What does a binder have to solve at a site like this one? The surface mixes greasy and charged patches at close quarters: exposed aromatic side chains, strand edges with free backbone groups, and both acidic and basic residues. A good partner must bury the greasy parts without stranding a charge, and meet each charge with its opposite or with a hydrogen bond.

Which molecules are involved? The target is acetolactate synthase from a Nitrososphaerales archaeon, an enzyme of branched-chain amino acid synthesis, and the chain shown may be only one domain of it. The binder is a nanobody, numbered sequentially along the chain shown. All structures and binding outcomes here are computed, not measured.

Target sequence: MAVTQISVFVENKPGRFAEISTRLERAKVKTLAFCIADAGDFGIIRLVVNRPELATKALKGFAESSIHVIATSITKKFSVSKIAVLLRSKKINIDYAYTSTKPIGGNPTLILRVDDIARTEKALKEKGAKVLVQEDLS

Starting nanobody: QVQLQESGGGLVQAGGSLRLSCAASGNFDSGAPMGWYRQAPGKEREFVAAIFGRDRTRYADSVKGRFTISRDNAKNTVYLQMNSLKPEDTAVYYCASLDTRYWGQGTQVTVSS

Folding the sequences together gives this model.
């Protein structure tokens, strides 16, 4: 099961991230990785959480969608640059990337939005990189 | 790879209507936020309309009340219904994936007076 990212689309005004964070905390949802992006007319808050179904319920009322992302461990053998070079060699496009807030399973985790989830998983696993699944985040 | 293809453009007289379509293919989430932008000759590309989540839409003030954005998730297609067209609506119209910033190639809309 590929890792789920929840994208929340918010007005560019103060307090929206605080509200989202508070709702997730009250629902006992742990945020493992996030980033905030500017889409001009609105902001995008991207979240990787331990319980995506609970997060979706907690965020009712917001405009949100869910997509699949790659979560792979950053190690000495698999640095960010080595991961990027591998994906380039397979002609896999990276739309964006961010990292976990804390190590997962002892390692920083790179979150990747890619154009081909299945090919990316295969390429990483064939080289021995650790690719997390949603169950690894509970 | 995500590919976006616009269609439905053409020549129309002022006061007329057109419906633009944007078909998405490749690794594309059907709920992804989508938008329409346009660019007239010699001008900057400008926002027209966006749809995100299941029920949220936004429109530029210049098109509010005349244009309607909608989507058909089963077909991975986003539509722009354009009514009461004016010559100032003449532009190349681009479909965009707002989350990943992919763009289509554009479709020409020309509104004659």

How does the starting nanobody sit in its model? In the first loop, P33 rests on the target's F9, and N27 hydrogen-bonds to the backbone of D115. In the second, F52 covers F9 and A63. In the third, L98 meets F42, D99 forms a salt bridge with R46, and Y102 hydrogen-bonds to N93 and D95. This is the first parent sequence.

What happens if the proline in the first loop becomes a large aromatic, P33F?

The calculation sees no clear difference, so the parent sequence keeps P33. The proline touches F9, while the phenylalanine reaches F9, S7, E64 and S65. The added contact probably brings little because much of it falls on polar residues.

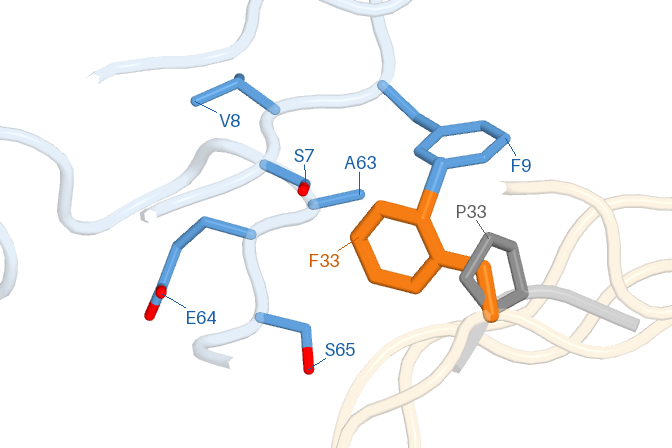
Close-up of P33F, with the old side chain in gray, the new one in orange and the target's S7, F9, E64 and S65 among the residues in blue. These views use one predicted model apiece and draw its polar contacts as dashes; the text follows the consensus of the predictions, so the two can differ.

What if two loops change together, G31L in the first and D99Y in the third?

This mutant is predicted to impair binding, and the parent sequence stands. G31 only grazes S65, but D99 holds R46 through a salt bridge and a backbone hydrogen bond. Tyrosine has no negative charge to offer R46, a plausible part of the loss. The model settles on no reliable pose, however, and the two substitutions cannot be separated.

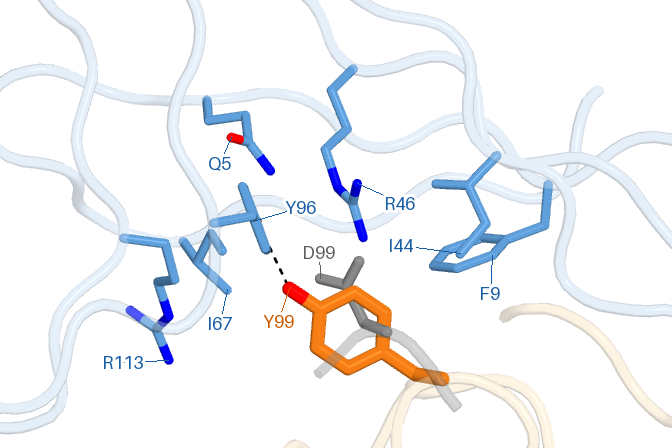
Close-up of D99Y, with the target's R46, I67, Y96 and R113 among the residues drawn.

Can the tip of the third loop take T100R+R101T, which moves the arginine one position along?

The modelled interaction gets weaker, and neither substitution is kept. In the parent sequence T100 lies against D95, and R101 comes only loosely near D38, A39 and G40. An arginine at 100 could in principle suit acidic D95, but no dependable pose shows it doing so, and the contacts leave the result unexplained.

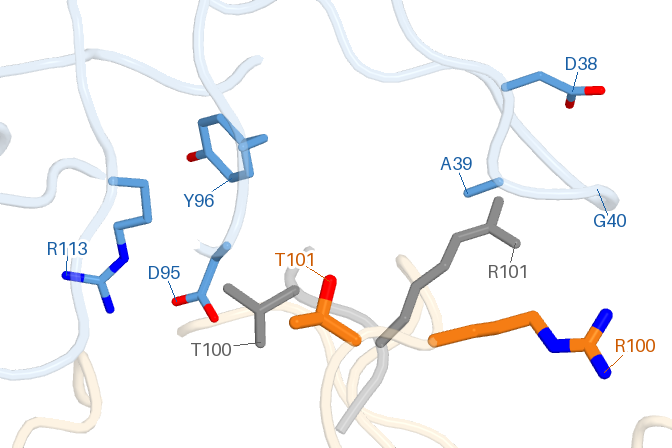
Close-up of T100R and R101T, laid onto the earlier design's pose, near the target's D38, D95 and R113.

How much side chain does position 98 in the third loop need, if L98A trims it to a methyl group?

The result is a predicted loss, so L98 stays. Leucine covers the target's F42, and alanine is probably too small to cover that ring as well. The mutant's own placement is uncertain, so this rests on size alone.

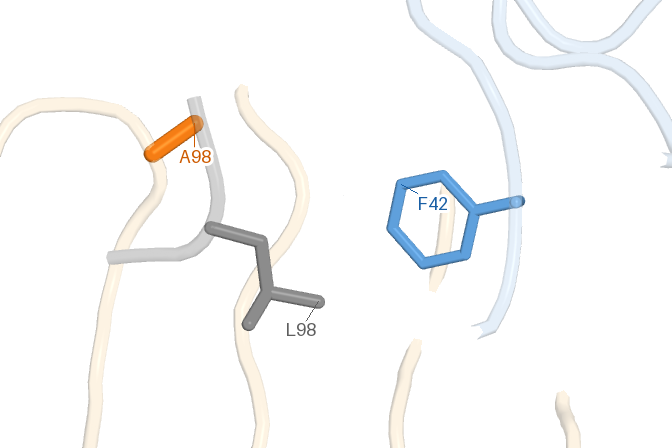
Close-up of L98A, laid onto the earlier design's pose, facing the target's F42.

Could the aromatic in the second loop be exchanged for an acid, F52D?

The calculation disfavors it, and the parent sequence is unchanged. F52 packs against F9 and A63, both nonpolar. A charged aspartate likely suits that greasy surface poorly, although no trustworthy pose shows where it goes.

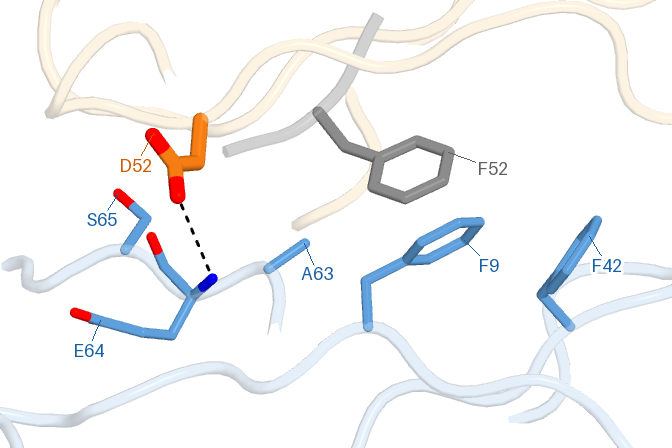
Close-up of F52D, with the target's F9, A63 and E64 among the residues drawn.

What does the pair G53S+L98M do, adding a hydroxyl in the second loop and a longer, flexible side chain in the third?

The modelled interface improves by a large margin, and both substitutions enter the parent sequence. G53 merely skims E64. S53 hydrogen-bonds to E64's backbone through both its side chain and its own backbone, and its backbone also bonds to S65. M98 keeps F42 and adds F9. Elsewhere, R54 gains a salt bridge with E64, while R56 loses its bond to the backbone of G61. The new polar and greasy contacts both plausibly help, but their shares are unknown.

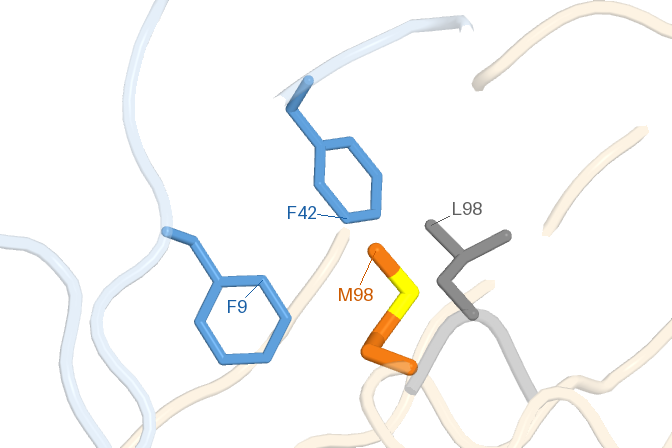
Close-up of L98M, beside the target's F9 and F42.

With those two in place, what if position 33 shrinks instead of growing, as P33A?

This is a large predicted gain, and A33 joins the parent sequence. Proline touches F9 and S65; alanine still touches F9, and its backbone now hydrogen-bonds to S65. That bond may contribute, since proline's ring restricts the backbone's hydrogen bonding. Neighbors shift too: D99 gains contact with S7 and F9, and S53 bonds to E64's side chain, while Y102 drops its bond to N93.

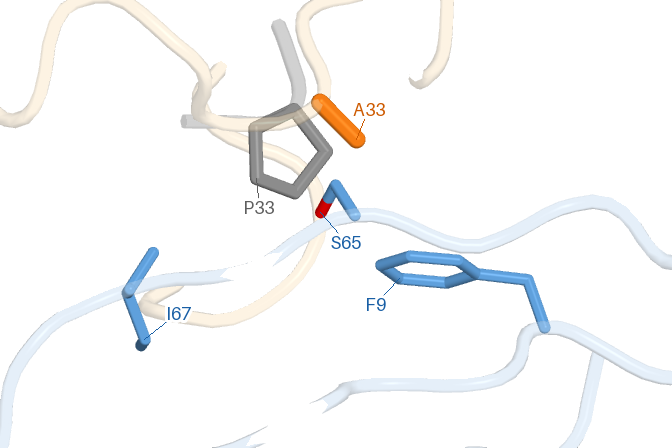
Close-up of P33A, with the target's F9, S65 and I67.

Does the serine matter once the rest has changed, as tested by F28I+S53G?

Binding is predicted to be much weaker, so F28 and S53 remain. Residue 28 has no steady contact with the target in either version. At 53, the glycine loses every hydrogen bond to E64 and only brushes E64 and S65. The loss of serine's polar group is a likely cause, though a contribution from F28I cannot be excluded.

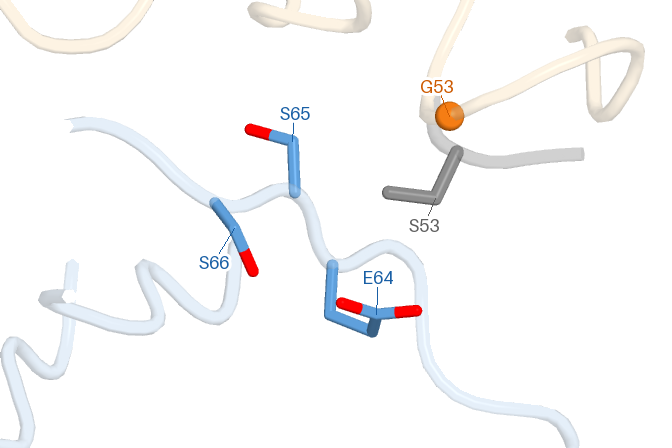
Close-up of S53G, with the target's E64, S65 and S66.

What is left if the acid in the third loop loses its side chain altogether, D99G?

The modelled interaction becomes far weaker, and D99 stays. The aspartate bonds to Q5, S7 and Y96, packs among S7, F9, I67 and Y96, and forms a salt bridge with R46. Glycine retains only the backbone hydrogen bond to R46. As a single substitution, this points to the lost negative charge and side-chain contacts as the probable reason.

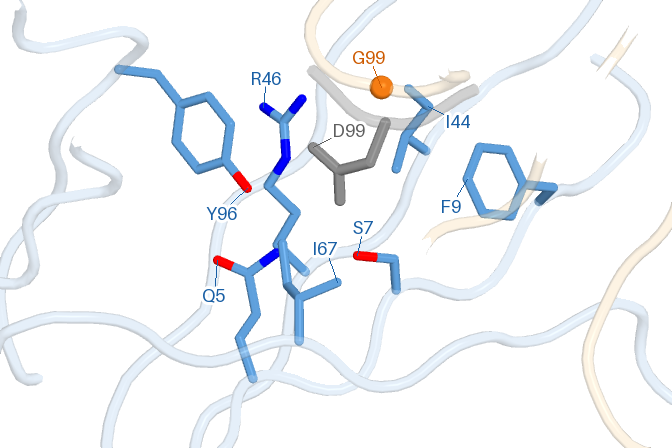
Close-up of D99G, with the target's S7, F9, R46 and Y96 among the residues drawn.

Do a charge at 33 and a hydroxyl on the neighboring aromatic work together, as A33E+F52Y?

They are strongly disfavored by the calculation, and neither is carried forward. E33 still touches F9 and S65, and Y52 keeps F9 and A63 while adding E64. Yet S53 loses its side-chain bonds to E64, and D99 loses Q5. Placing a negative charge near acidic E64 may be part of the trouble, but the pair hides which substitution costs more.

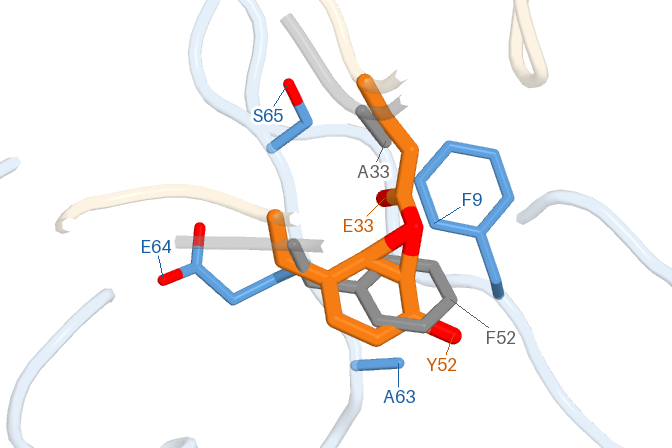
Close-up of A33E and F52Y, with the target's F9, A63, E64 and S65.

What if the glutamate sits one position earlier in the first loop, as A32E?

Here the modelled interface improves plainly, and E32 enters the parent sequence. A32 only skirts S65, S66 and I67, whereas E32 packs against I67. A33 loses its backbone bond to S65, so that bond is not essential to a good result. E32's negative charge may also suit the neighborhood of basic R113, though no salt bridge between them appears in this model.

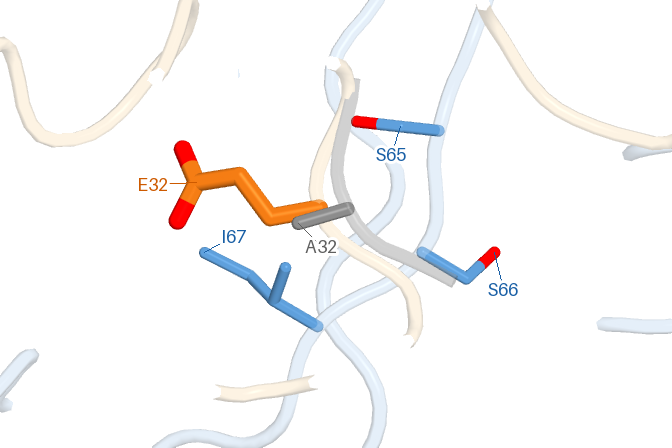
Close-up of A32E, with the target's S65, S66 and I67.

Can the nearby aspartate be traded for an aromatic, D29F?

The change is predicted to impair binding, and D29 is retained. The aspartate packs on I67, hydrogen-bonds to H68 and its backbone, and forms a salt bridge with R113. Phenylalanine only grazes H68. E32 picks up a salt bridge with R113, but that apparently does not make up for the acid lost at 29.

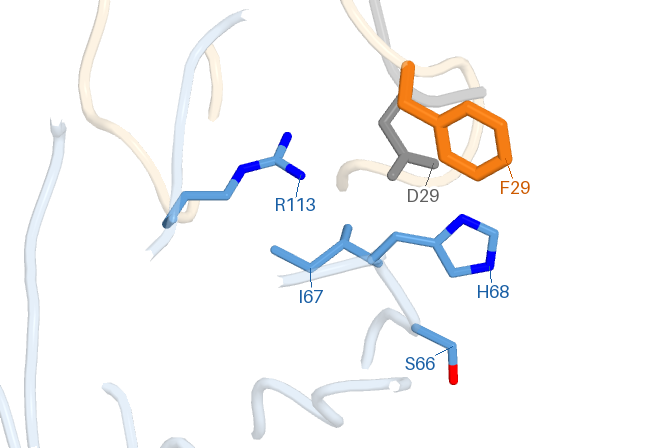
Close-up of D29F, with the target's I67, H68 and R113 among the residues drawn.

Is arginine special at position 101 in the third loop, or will another basic residue serve, as in R101K?

The prediction hardly moves, and the parent sequence keeps R101. Arginine packs on F42, while lysine stays loosely near A39. F47 of the binder takes up contact with F42, and D99 gives up its packing on S7 and F9. Keeping the positive charge may be enough here.

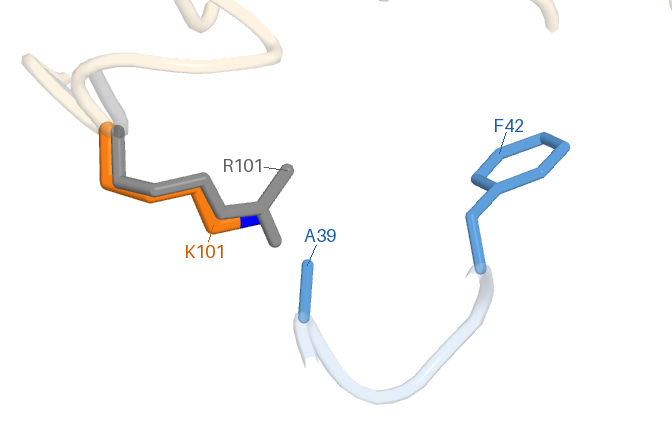
Close-up of R101K, with the target's A39 and F42.

Does position 52 need an aromatic, or just a greasy side chain, as F52L asks?

The mutant's modelled interaction is weaker, so F52 stays. Leucine still packs on A63 but loses F9. New hydrogen bonds from N27, S53 and R58 to the target's backbone do not rescue it. The likeliest reason is that leucine has no flat ring to lay against F9.

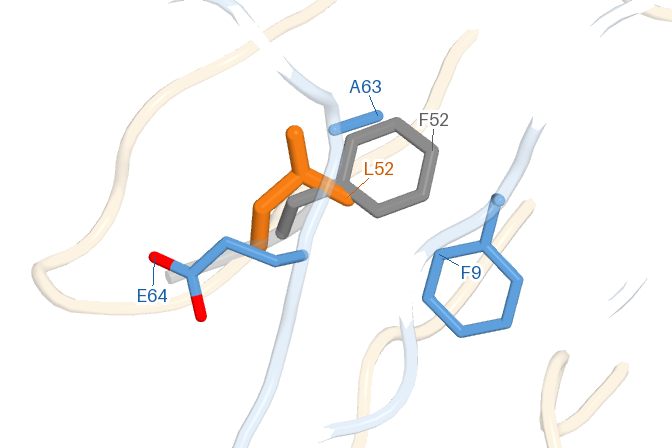
Close-up of F52L, with the target's F9, A63 and E64.

What follows from N27L+R101E, one polar residue made greasy and one charge reversed?

A predicted loss follows, and both original residues remain. N27 hydrogen-bonds to D116 and packs on it; L27 keeps only the packing. E101 gives up F42 for a loose approach to A39. Leucine's inability to hydrogen-bond with acidic D116 probably hurts, but R101E may matter as much.

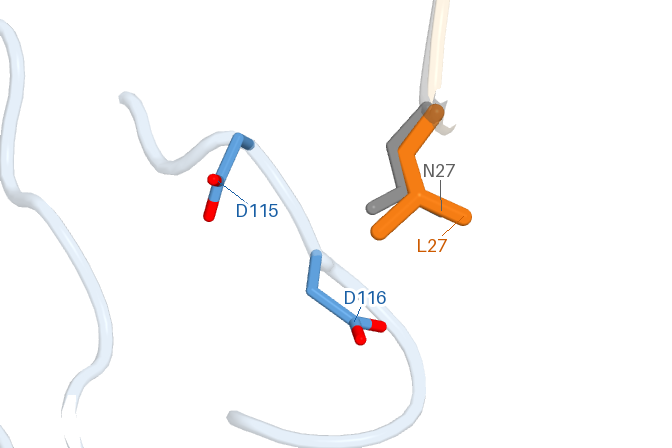
Close-up of N27L, with the target's D115 and D116.

Could an aromatic do better than the glutamate at 32, as E32Y?

The calculation rejects it by a wide margin, and E32 stays. On contacts alone this is surprising: Y32 still packs on I67, and it adds packing and a hydrogen bond to R113. D29 loses its bond to H68's side chain. The missing negative charge near R113 may count, but the contacts do not account for so large a drop.

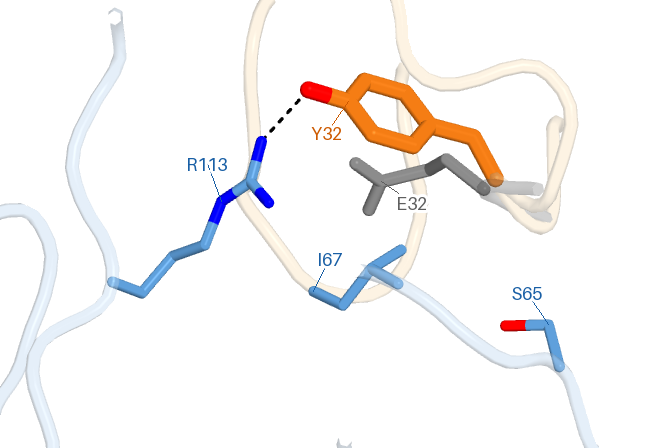
Close-up of E32Y, with the target's S65, I67 and R113.

And if the charge at 32 is reversed while 33 turns polar, E32K+A33N?

Binding is predicted to suffer badly, and the parent sequence holds. K32 leaves I67 and hydrogen-bonds to the backbone of S66. N33 keeps F9 and bonds to S65. Meanwhile S53 loses two of its bonds to E64, and D29 loses one to H68. A positive charge near R113 is a plausible handicap, though the pair cannot be split.

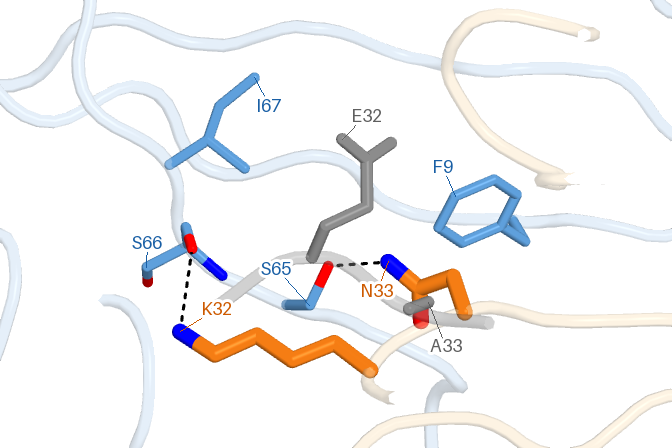
Close-up of E32K and A33N, with the target's F9, S65, S66 and I67.

Which design stands at the end? It is the parent sequence carrying A32E, P33A, G53S and L98M, predicted to be far better than the starting nanobody.

Final nanobody: QVQLQESGGGLVQAGGSLRLSCAASGNFDSGEAMGWYRQAPGKEREFVAAIFSRDRTRYADSVKGRFTISRDNAKNTVYLQMNSLKPEDTAVYYCASMDTRYWGQGTQVTVSS

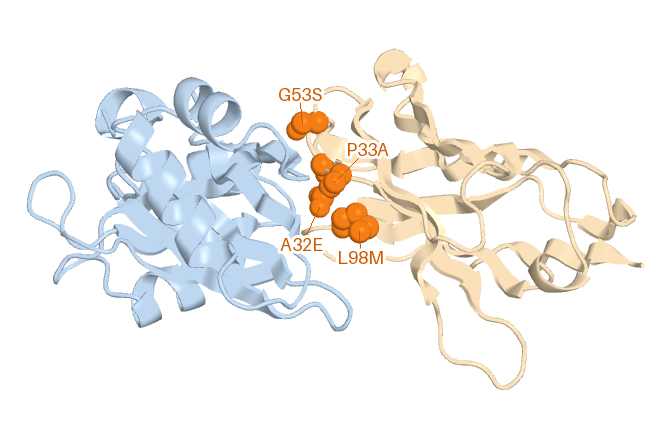
The whole final complex, with the target in pale blue, the binder in pale orange and the side chains that differ from the start as orange spheres.

So what does this target want from a binder, as far as the predictions go? They favor an acid at 99, facing R46, and another at 29, facing R113 and H68. At 52 they favor phenylalanine over leucine or aspartate, to cover F9 and A63. At 98 they favor a sizable greasy side chain near F42: alanine is too little, and methionine does well, though it was tested only alongside G53S. Serine at 53 suits E64, with the caution that both tests there included a second substitution.

Position 33 favors small, nonpolar alanine, while the polar choices there fared badly only in company. Position 32 favors glutamate over alanine or tyrosine. Position 101 accepts either basic residue. Asparagine at 27 suits D116, but its replacement was never tested alone.

What is best avoided? The predictions advise against removing the acids that face R46 and R113, and against putting a charge on the greasy surface around F9. They also warn against judging by contact alone, since E32Y adds contacts and still fares far worse.